Editing an antibody Fv against a HigA family antidote protein

Our target was a HigA family addiction module antidote protein from Bacteroidota: MADYKVVNSRGKEIYTDVNLHPGEILQMELAARNIKKAECAELLGIKPGHFSELLHGKRHVSAATAIRLQKLLGISAEYWMRIQVYHDLFIERNKKSEAA

We started from this antibody Fv: VH: EVKLEESGGGLVQPGGSMKLSCVASGITFSRNLMSWVRQSPEKGLEWVAEIDGKANSYATHYAASVKGRFTISRDDSKSSVYLQMNNLRPEDTGIYYCTTEINTILIPMYWGQGTSLTVSS VL: DIVLTQSPASLAVSLGQRATISCRASESVKNIFANNLNWFQQRPGQPPKLLIYAASNLESGVPARFSGSGSGTDFSLNIHPMEEDDTAMYFCQQLSPYSQTFGGGTKLEIK

A model of the two together, with the target as the first chain:
């Protein structure tokens, strides 16, 4: 099963961890920009509980949320949606592997 | 707040050597690419060398004009990056800035105050 | 290496008016999801200071009168309204996988 690594806009690896949930990546991006979680939830117009679920990988990045992230952070909505797709495939492939 | 402080510049004769140092604070040093950029009236801003962080195995790259003469290194335990400069030429004269890229999806870059190097007989 | 050409080399703008500085790249600086072009301000006797990263993202603490636009090879820095403190040199920068290059700079001053 192929691993996915998150790279920056120079194509360099940001993290050593693989197959990260978009919420984990978002937490790291907020920390790097010195943006507090509560502030981000407010700017995105997302309830704090829903935002907490997003950051902890319990809630998917929707297309609507990806567009809001693009407006807030300048990172394309497509980038966020790609990471969500890779993570979902990773999780699903691991379920099938474990059942086998 | 990102802070970068360079030191080690001065006057040196052609063919001589000098080592620059830069201490960083306000960042997770081991994650960030560090680089040296120099500025002179003749050439403006000129990238010199870079060293990647831990996630990219500390890979180094050099401008053609300094390759083989300059060596960039880092010590993550001291939040420091260094530039060893050998066989210096008058063309190497300038202000040397320590810079860092924040290793996130989009790449903001920050600068130190600079340290002056003069290569002259 | 990607060559960055800034224009004009020098610009004088009246207080309150718009200053526009161009940066043209010899090849695209766009990757799939971002344009790797930054803008810096350098006041006399000071190091460069980040204004805009990834073409259009305003750095924290930089006034909203600064903005960046463009994609691929053609980029602009806009300052509106022009204020006295904006007298400085302005540089663009691109970041490729294995190198960095800078524009030659634009001197901006009050008319």
């Amino acid at each position: 099963m192929a691993d996915y690594k998150v790279v920056n806009s120079r194509g360099k690896e940001i993290y050593t961890d693989v197959n990260l949930h978009p919420g984990e990546i978002l937490q790291m991006e907020l920390a790097a920009r010195n943006i507090k979680k509560a502030e981000c939830a407010e700017l995105l117009g997302i309830k704090p509980g829903h935002f907490s679920e997003l950051l902890h990988g319990k809630r998917h990045v929707s297309a609507a949320t990806a567009i809001r992230l693009q407006k807030l952070l300048g990172i394309s909505a497509e980038y966020w949606m790609r990471i969500q797709v890779y993570h979902d495939l990773f999780i699903e492939r691991n379920k099938k592997s474990e059942a086998a | 707040e990102v802070k970068l402080e360079e030191s080690g510049g001065g006057l040196v004769q052609p063919g001589g050597s000098m080592k620059l140092s830069c201490v960083a604070s306000g960042i997770t040093f081991s994650r960030n690419l560090m680089s040296w950029v120099r500025q002179s009236p003749e050439k403006g801003l000129e990238w010199v060398a870079e060293i990647d962080g831990k996630a990219n195995s500390y890979a180094t790259h050099y401008a053609a004009s300094v390759k083989g003469r300059f060596t960039i290194s880092r010590d993550d335990s001291k939040s420091s990056v260094y530039l060893q400069m050998n066989n210096l030429r008058p063309e190497d004269t300038g202000i040397y800035y320590c810079t860092t890229e924040i290793n996130t999806i989009l790449i903001p870059m920050y600068w130190g105050q600079g340290t002056s190097l003069t290569v002259s007989s | 290496d990607i060559v960055l050409t800034q224009s004009p080399a020098s610009l004088a703008v009246s207080l309150g008016q718009r200053a526009t500085i161009s940066c043209r790249a010899s090849e695209s600086v766009k990757n799939i999801f971002a344009n790797n072009l930054n803008w810096f301000q350098q006041r006399p006797g000071q190091p460069p200071k980040l204004l805009i990263y990834a073409a259009s993202n305003l750095e924290s603490g930089v006034p909203a009168r600064f903005s960046g636009s463009g994609s691929g090879t053609d980029f602009s820095l806009n300052i509106h309204p022009m204020e006295e403190d904006d007298t400085a040199m302005y540089f663009c920068q691109q970041l490729s996988p294995y190198s960095q290059t800078f524009g030659g700079g634009t001197k901006l001053e009050i008319k």

The site combined a loop running from Val7 to Thr16 with a patch that included helical Glu29, Arg33, Tyr79 and Arg82 and the short loop from Gly74 to Ser76. Those are target residues; binder residues will always carry VH or VL, numbered sequentially along each chain. All structures and binding outcomes here were computed, not measured.

At the outset, VH Glu50, Asp52 and Glu101 formed salt bridges with the target's Arg10 or Lys12, VL CDR-L1 hydrogen-bonded to Ser9, and the tip of VH CDR-H3 lay against Ile75. Each step was compared with the best design so far, the parent.

We began with VH R31M/L106F, and predicted binding was greatly reduced. VH Arg31 had made no steady contact, while VH Leu106 had rested on Gly74 and Ile75. A rigid ring may have fitted that surface poorly, but the variant could not be placed reliably, so neither edit could be singled out.

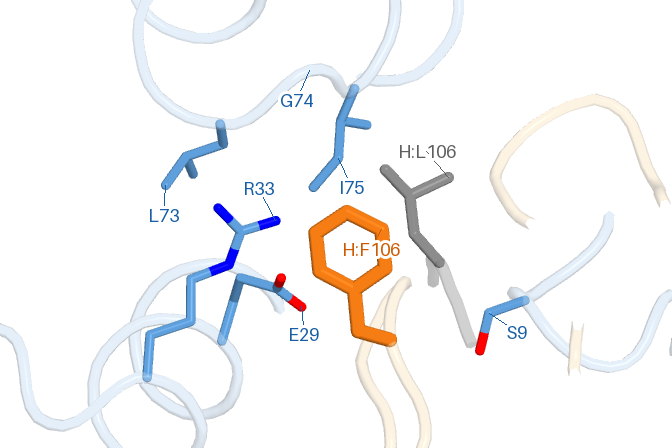
VH L106F near target Gly74 and Ile75, with the old side chain gray, the new one orange and target residues blue. Only one of the repeated predictions is pictured each time, with dashes for its possible hydrogen bonds; only those that persist from model to model count as bonds in the text.

Step two, VH I107Y with VL S96V, was predicted to weaken binding sharply. VH Ile107 had packed against Asn8 and Arg10, and the backbone of VL Ser96 had hydrogen-bonded to Arg10. Both edits added bulk near that arginine, though the model was too uncertain to show crowding.

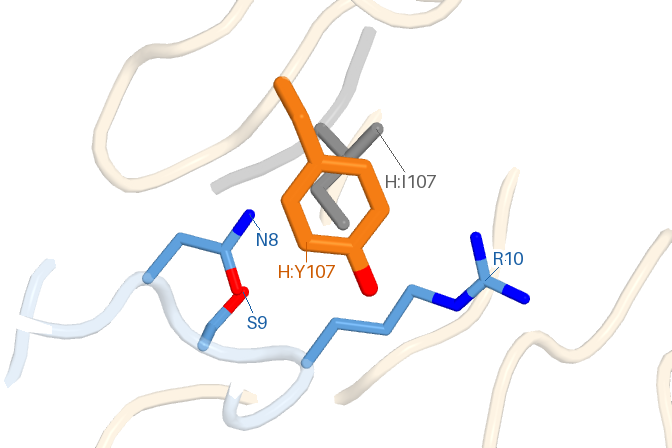
VH I107Y beside target Asn8, Ser9 and Arg10.

With VH N56Y and VL Q100Y, predicted affinity decreased steeply. VH Asn56 had lain against Lys12 and Glu13 and hydrogen-bonded to the Glu13 backbone, a bond tyrosine would struggle to reproduce. VL Gln100 had only grazed Arg10. No dependable complex emerged to test that explanation.

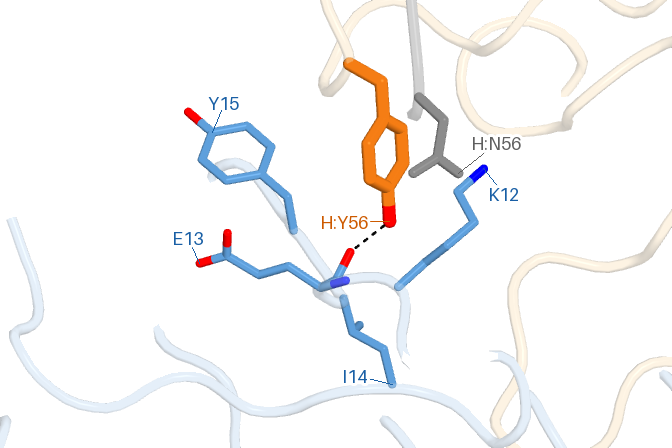
VH N56Y with target Lys12 through Tyr15.

Next came VH D52E/L106Y, which greatly reduced predicted binding. The first edit lengthened an acid paired with Lys12, and the second again put a ring at the contact with Gly74 and Ile75. Either might have disturbed the fit, and the binding geometry was unresolved.

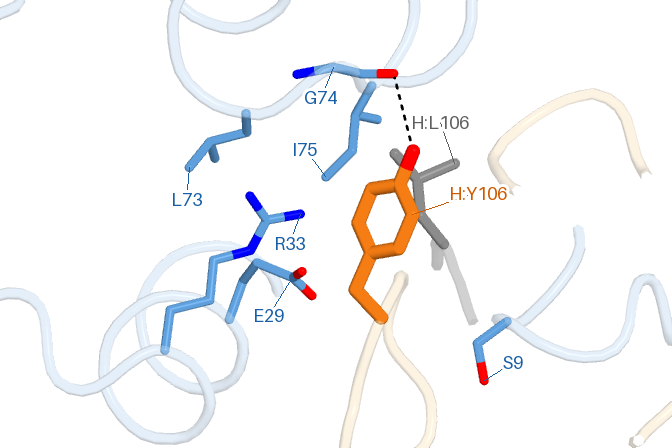
VH L106Y near target Gly74 and Ile75.

Step five paired VH A55P with VL P97K, and predicted binding improved. VH Ala55 had touched Glu13, whereas the proline lay along Ile14, Tyr15 and Thr16. VL Lys97 kept the backbone hydrogen bond to Lys12 and added one to Arg10, while VL Ser99 lost its own to Arg10. Proline's broader packing may have helped, as may freeing the backbone at VL 97. Both edits entered the parent.

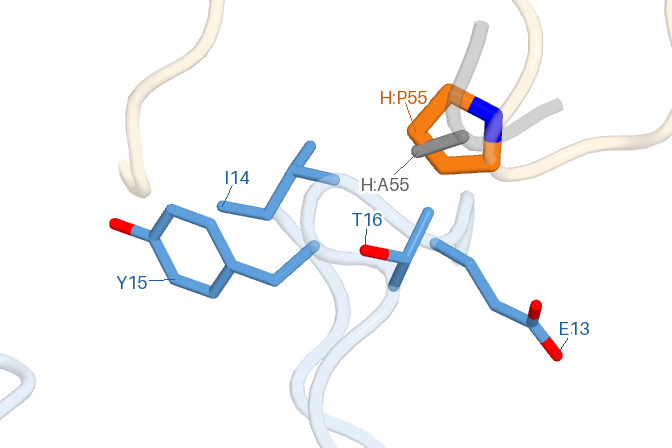
VH A55P with target Glu13 through Thr16.

VL F33V/N57G left predicted binding essentially unchanged. In this parent, VL Phe33 packed against Val7, Asn8, Ser9 and Tyr79, and its backbone bonded to that of Ser76. Valine kept all but the Val7 contact, suggesting that a ring was dispensable here. Glycine removed only the faint contacts of VL Asn57 with Arg33, Leu73 and Gly74. We kept the parent.

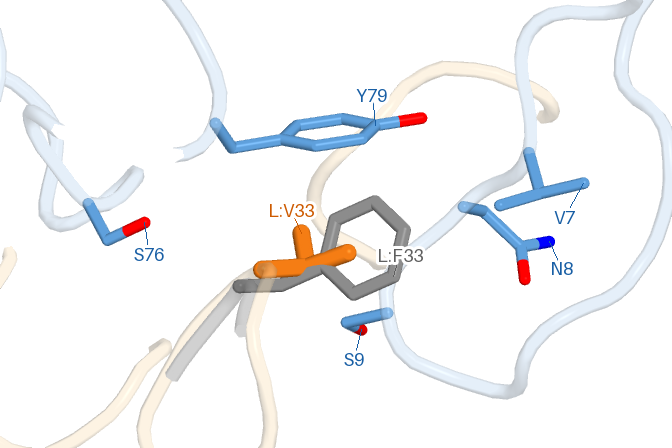
VL F33V among target Val7, Asn8, Ser9, Ser76 and Tyr79.

For VH E50Q alone, predicted affinity also stayed about level. Salt bridges to Arg10 and Lys12 gave way to a hydrogen bond with Arg10. VH Asn103 gained bonds to Asn8 and the Glu13 backbone, while VL CDR-L1 lost contacts with Val7 and Ser76. Perhaps these changes balanced, or the remaining acids sufficed. The edit was not retained.

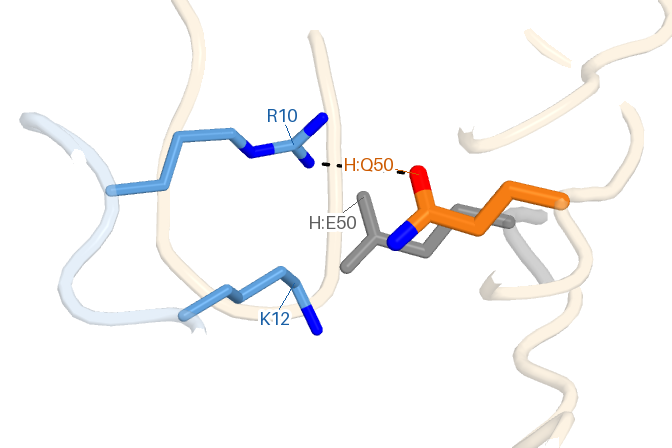
VH E50Q beside target Arg10 and Lys12.

In step eight, VH E101R with VL N57L, predicted affinity decreased drastically. VH Glu101 had formed a salt bridge with Arg10, so the edit put a positive charge where one already faced it. Repulsion seemed a likelier cause than leucine at the peripheral VL 57, but there was no trustworthy structure to confirm it.

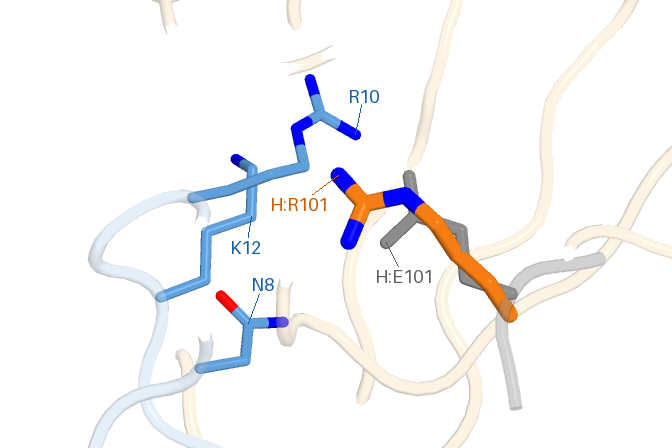
VH E101R, laid onto the earlier design's pose, with target Asn8, Arg10 and Lys12.

The single edit VH N103F was predicted to weaken binding greatly. Asparagine had both packed on Ile14 and hydrogen-bonded to its backbone; phenylalanine could only pack. VH Pro55 also lost contact with Ile14 and Thr16, and VH Thr104 traded packing on Glu29 for a hydrogen bond. The ring apparently cost a polar anchor and unsettled its neighbours.

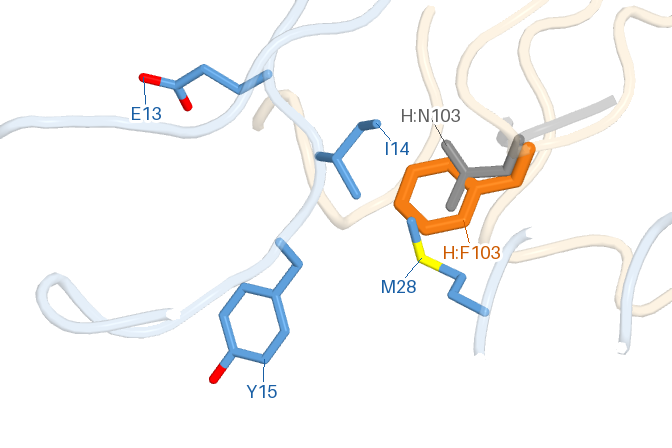
VH N103F near target Glu13, Ile14, Tyr15 and Met28.

Combining VH E101Q with VL Y53E reduced predicted binding. At VH 101, the salt bridge to Arg10 became a hydrogen bond, while at VL 53 a hydrogen bond to Arg33 became a salt bridge. Packing on Ser9, Thr16 and Gly74 was lost elsewhere, although VL Asn57 gained contact with Leu73. One reading is that charge pairing mattered more at Arg10 than at Arg33.

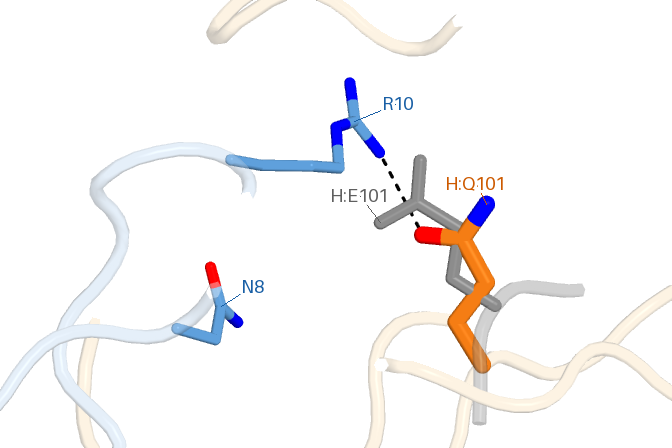
VH E101Q with target Asn8 and Arg10.

Predicted affinity decreased sharply with VH P55L/I107E. Leucine removed the proline ring that had lain along Ile14 to Thr16, and glutamate replaced the hydrophobic side chain against Asn8 and Arg10. An acid near an arginine can look attractive, yet burying it can be costly. With no reliable placement, the cause stayed open.

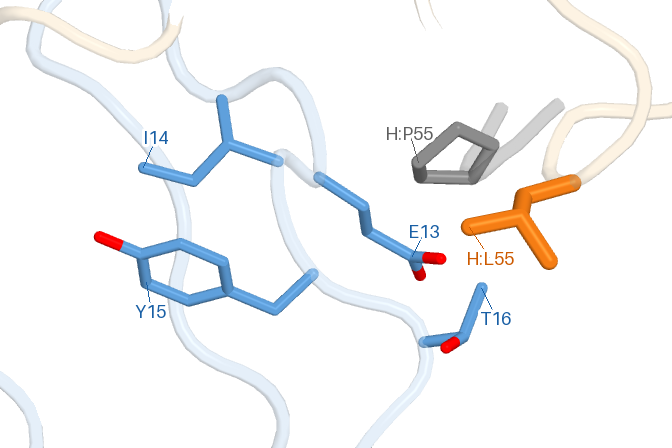
VH P55L, laid onto the earlier design's pose, with target Glu13 through Thr16.

Step twelve was VL N57Q, and predicted binding was practically unchanged. The longer amide hydrogen-bonded to Arg33 and packed on Gly74, where asparagine had hardly reached. But VL Tyr53 lost its bond to Arg33, so the arginine seemed merely to have changed partners. The parent stood.

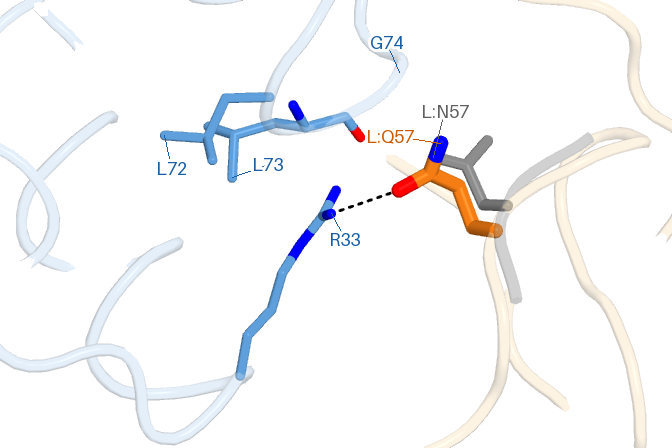
VL N57Q near target Arg33, Leu73 and Gly74.

With VL F33M, predicted affinity increased. Methionine preserved the phenylalanine's packing on Val7, Asn8, Ser9 and Tyr79, along with the backbone bond to Ser76. Neighbouring VL Ile32 gained packing on Tyr79, while the bonds from VL Tyr53 to Arg33 and VL Lys97 to Arg10 disappeared. The contacts did not fully explain the gain, though a flexible chain may have fitted more snugly. This became the parent.

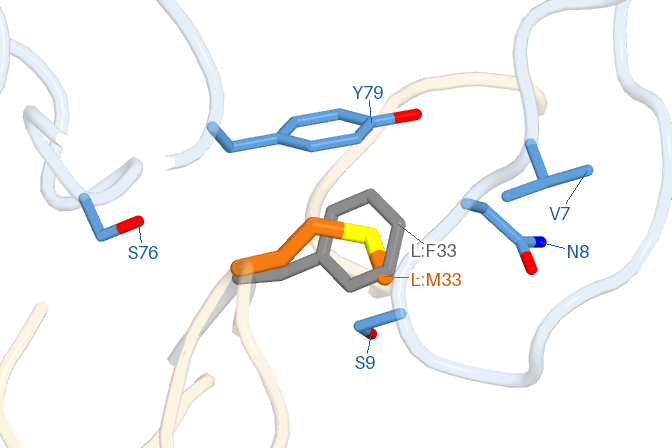
VL F33M among target Val7, Asn8, Ser9, Ser76 and Tyr79.

We then tried VH N103Q with VL Q100R, and predicted binding was severely reduced. Like phenylalanine, glutamine at VH 103 touched Ile14 without bonding to its backbone, suggesting that the amide's reach mattered. VL Arg100 brought a like charge close to Arg10. The salt bridge from VH Glu50 to Arg10 vanished, as did packing on Lys12 by VH Leu33 and Asp52. Both edits could have contributed.

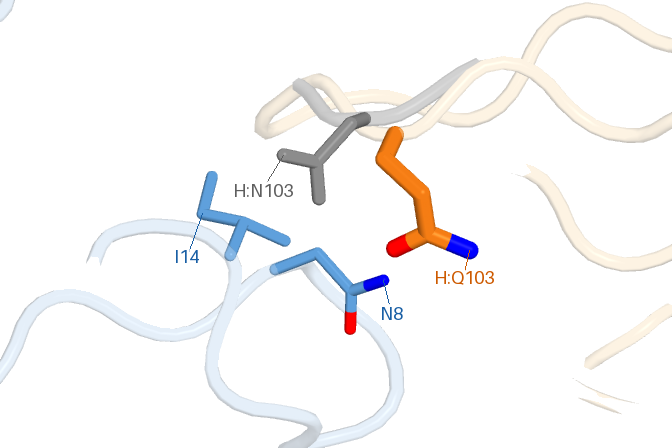
VH N103Q beside target Asn8 and Ile14.

VH P55Y with VL S99Y was predicted to weaken binding. In this parent, VH Pro55 packed on Ile14 and Tyr15; tyrosine shifted to Tyr15 and Thr16. At VL 99, old and new residues alike only brushed Arg10. Losing the Ile14 contact or proline's rigidity was plausible, but the edits were not separated.

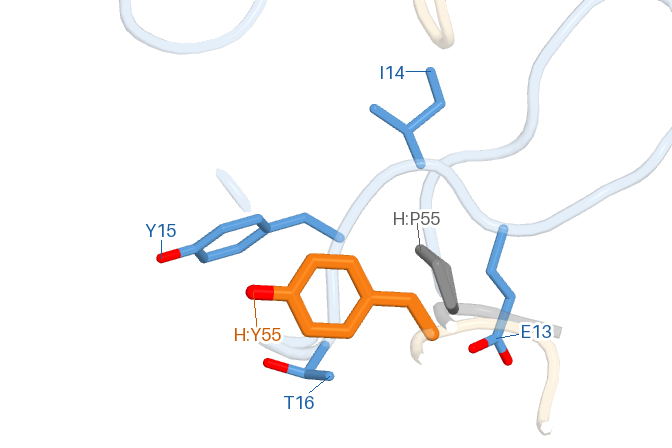
VH P55Y with target Glu13 through Thr16.

Step sixteen, VH E50R/P55V, brought a large decrease in predicted affinity. Glutamine had been tolerated at VH 50, but arginine would face Arg10 and Lys12 with a like charge and a longer side chain. Valine also removed the proline against Ile14 and Tyr15. The modelled complex was too doubtful to distinguish these effects.

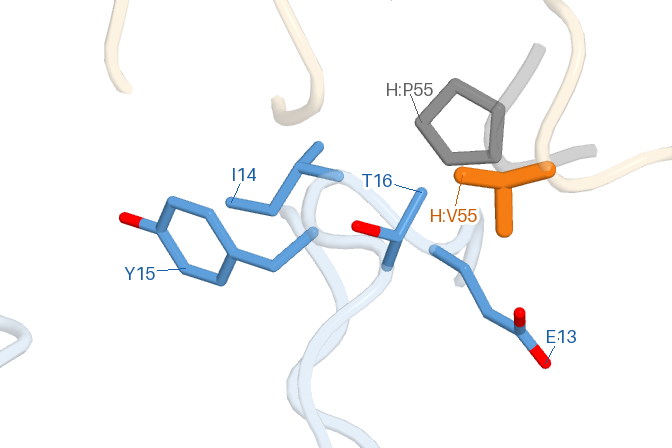
VH P55V, laid onto the earlier design's pose, with target Glu13 through Thr16.

For VH D52E with VL M33W, predicted binding was greatly reduced. The glutamate kept both the packing and the salt bridge with Lys12. Tryptophan retained Ser9, Tyr79 and the Ser76 bond, but traded Val7 and Asn8 for Arg82. VL Ile32 lost its packing on Tyr79, and VH Thr104 its packing on Glu29. That suggested an oversized ring, although VH D52E had also appeared in an earlier losing pair.

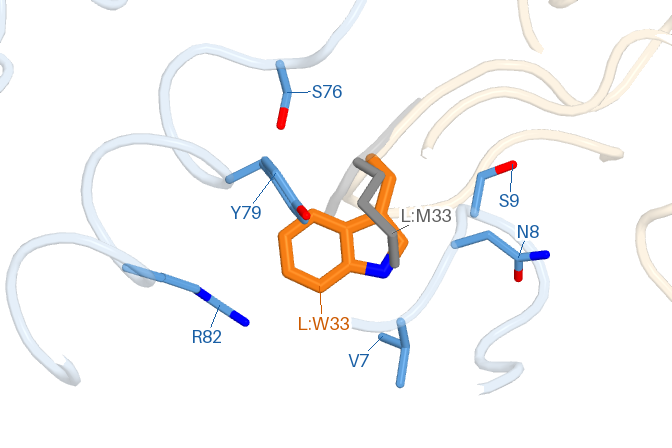
VL M33W with target Val7, Asn8, Ser9, Tyr79 and Arg82.

VH I107M together with VL N31T was predicted to strengthen binding. Methionine kept the isoleucine's packing on Asn8 and Arg10 and added Ser9. VL Asn31 had hydrogen-bonded to the Ser9 backbone, whereas threonine bonded to its side chain. Both edits thus changed the fit around Ser9, and we carried them forward without knowing which mattered more.

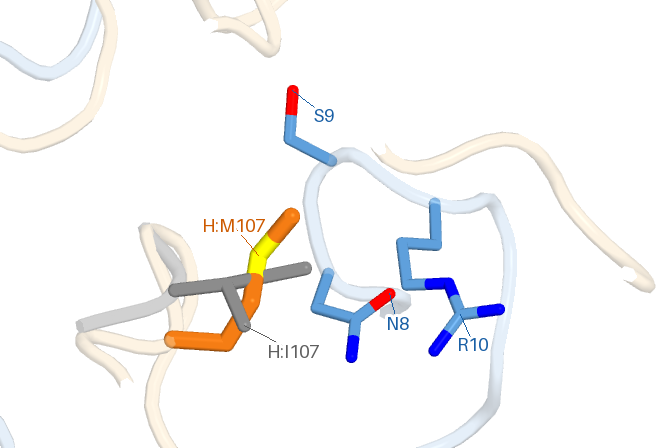
VH I107M beside target Asn8, Ser9 and Arg10.

That design was the best overall. It carried VH A55P/I107M and VL N31T/F33M/P97K, with a confidently modelled interface and predicted binding greatly improved over the start.

Its sequence was: VH: EVKLEESGGGLVQPGGSMKLSCVASGITFSRNLMSWVRQSPEKGLEWVAEIDGKPNSYATHYAASVKGRFTISRDDSKSSVYLQMNNLRPEDTGIYYCTTEINTILMPMYWGQGTSLTVSS VL: DIVLTQSPASLAVSLGQRATISCRASESVKTIMANNLNWFQQRPGQPPKLLIYAASNLESGVPARFSGSGSGTDFSLNIHPMEEDDTAMYFCQQLSKYSQTFGGGTKLEIK

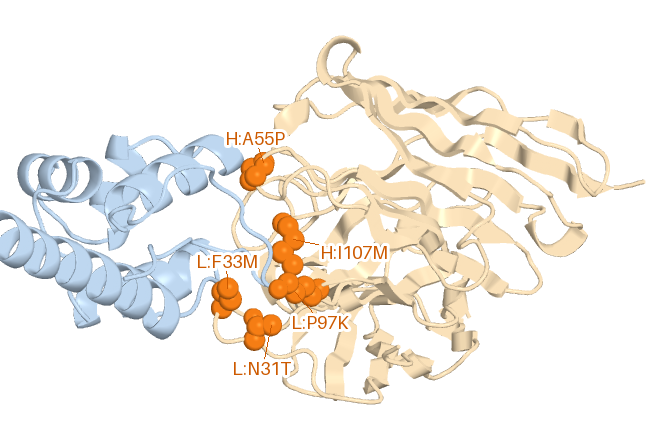
The whole final complex, with the target pale blue, the binder pale orange and side chains that differ from the start as orange spheres.

So what did this target want? The predictions favored a close fit around its loop from Val7 to Thr16. Arg10 and Lys12 were met by acids at VH 50, 52 and 101, although glutamine could stand in at VH 50, and by the backbone of VL CDR-L3. Ser9 was held by the backbone of VH Ile105 and by small polar side chains at VL 31 and 36. Asparagines at VH 56 and 103 bonded to the backbone of Glu13 and Ile14, with direct evidence for the one at VH 103.

For packing, the predictions favored flexible methionine at VL 33 and, as parts of paired edits, methionine at VH 107 and proline at VH 55. Aliphatic VH Ile105 and Leu106 covered the surface around Ile75, while extra contact from VL 57 to Arg33 brought no predicted gain.

The predictions argued against positive side chains facing Arg10 or Lys12, and against larger residues at VH 103. Every variant that introduced an aromatic ring also fared worse, though most carried a second edit, so that remains a caution rather than a rule for any one position.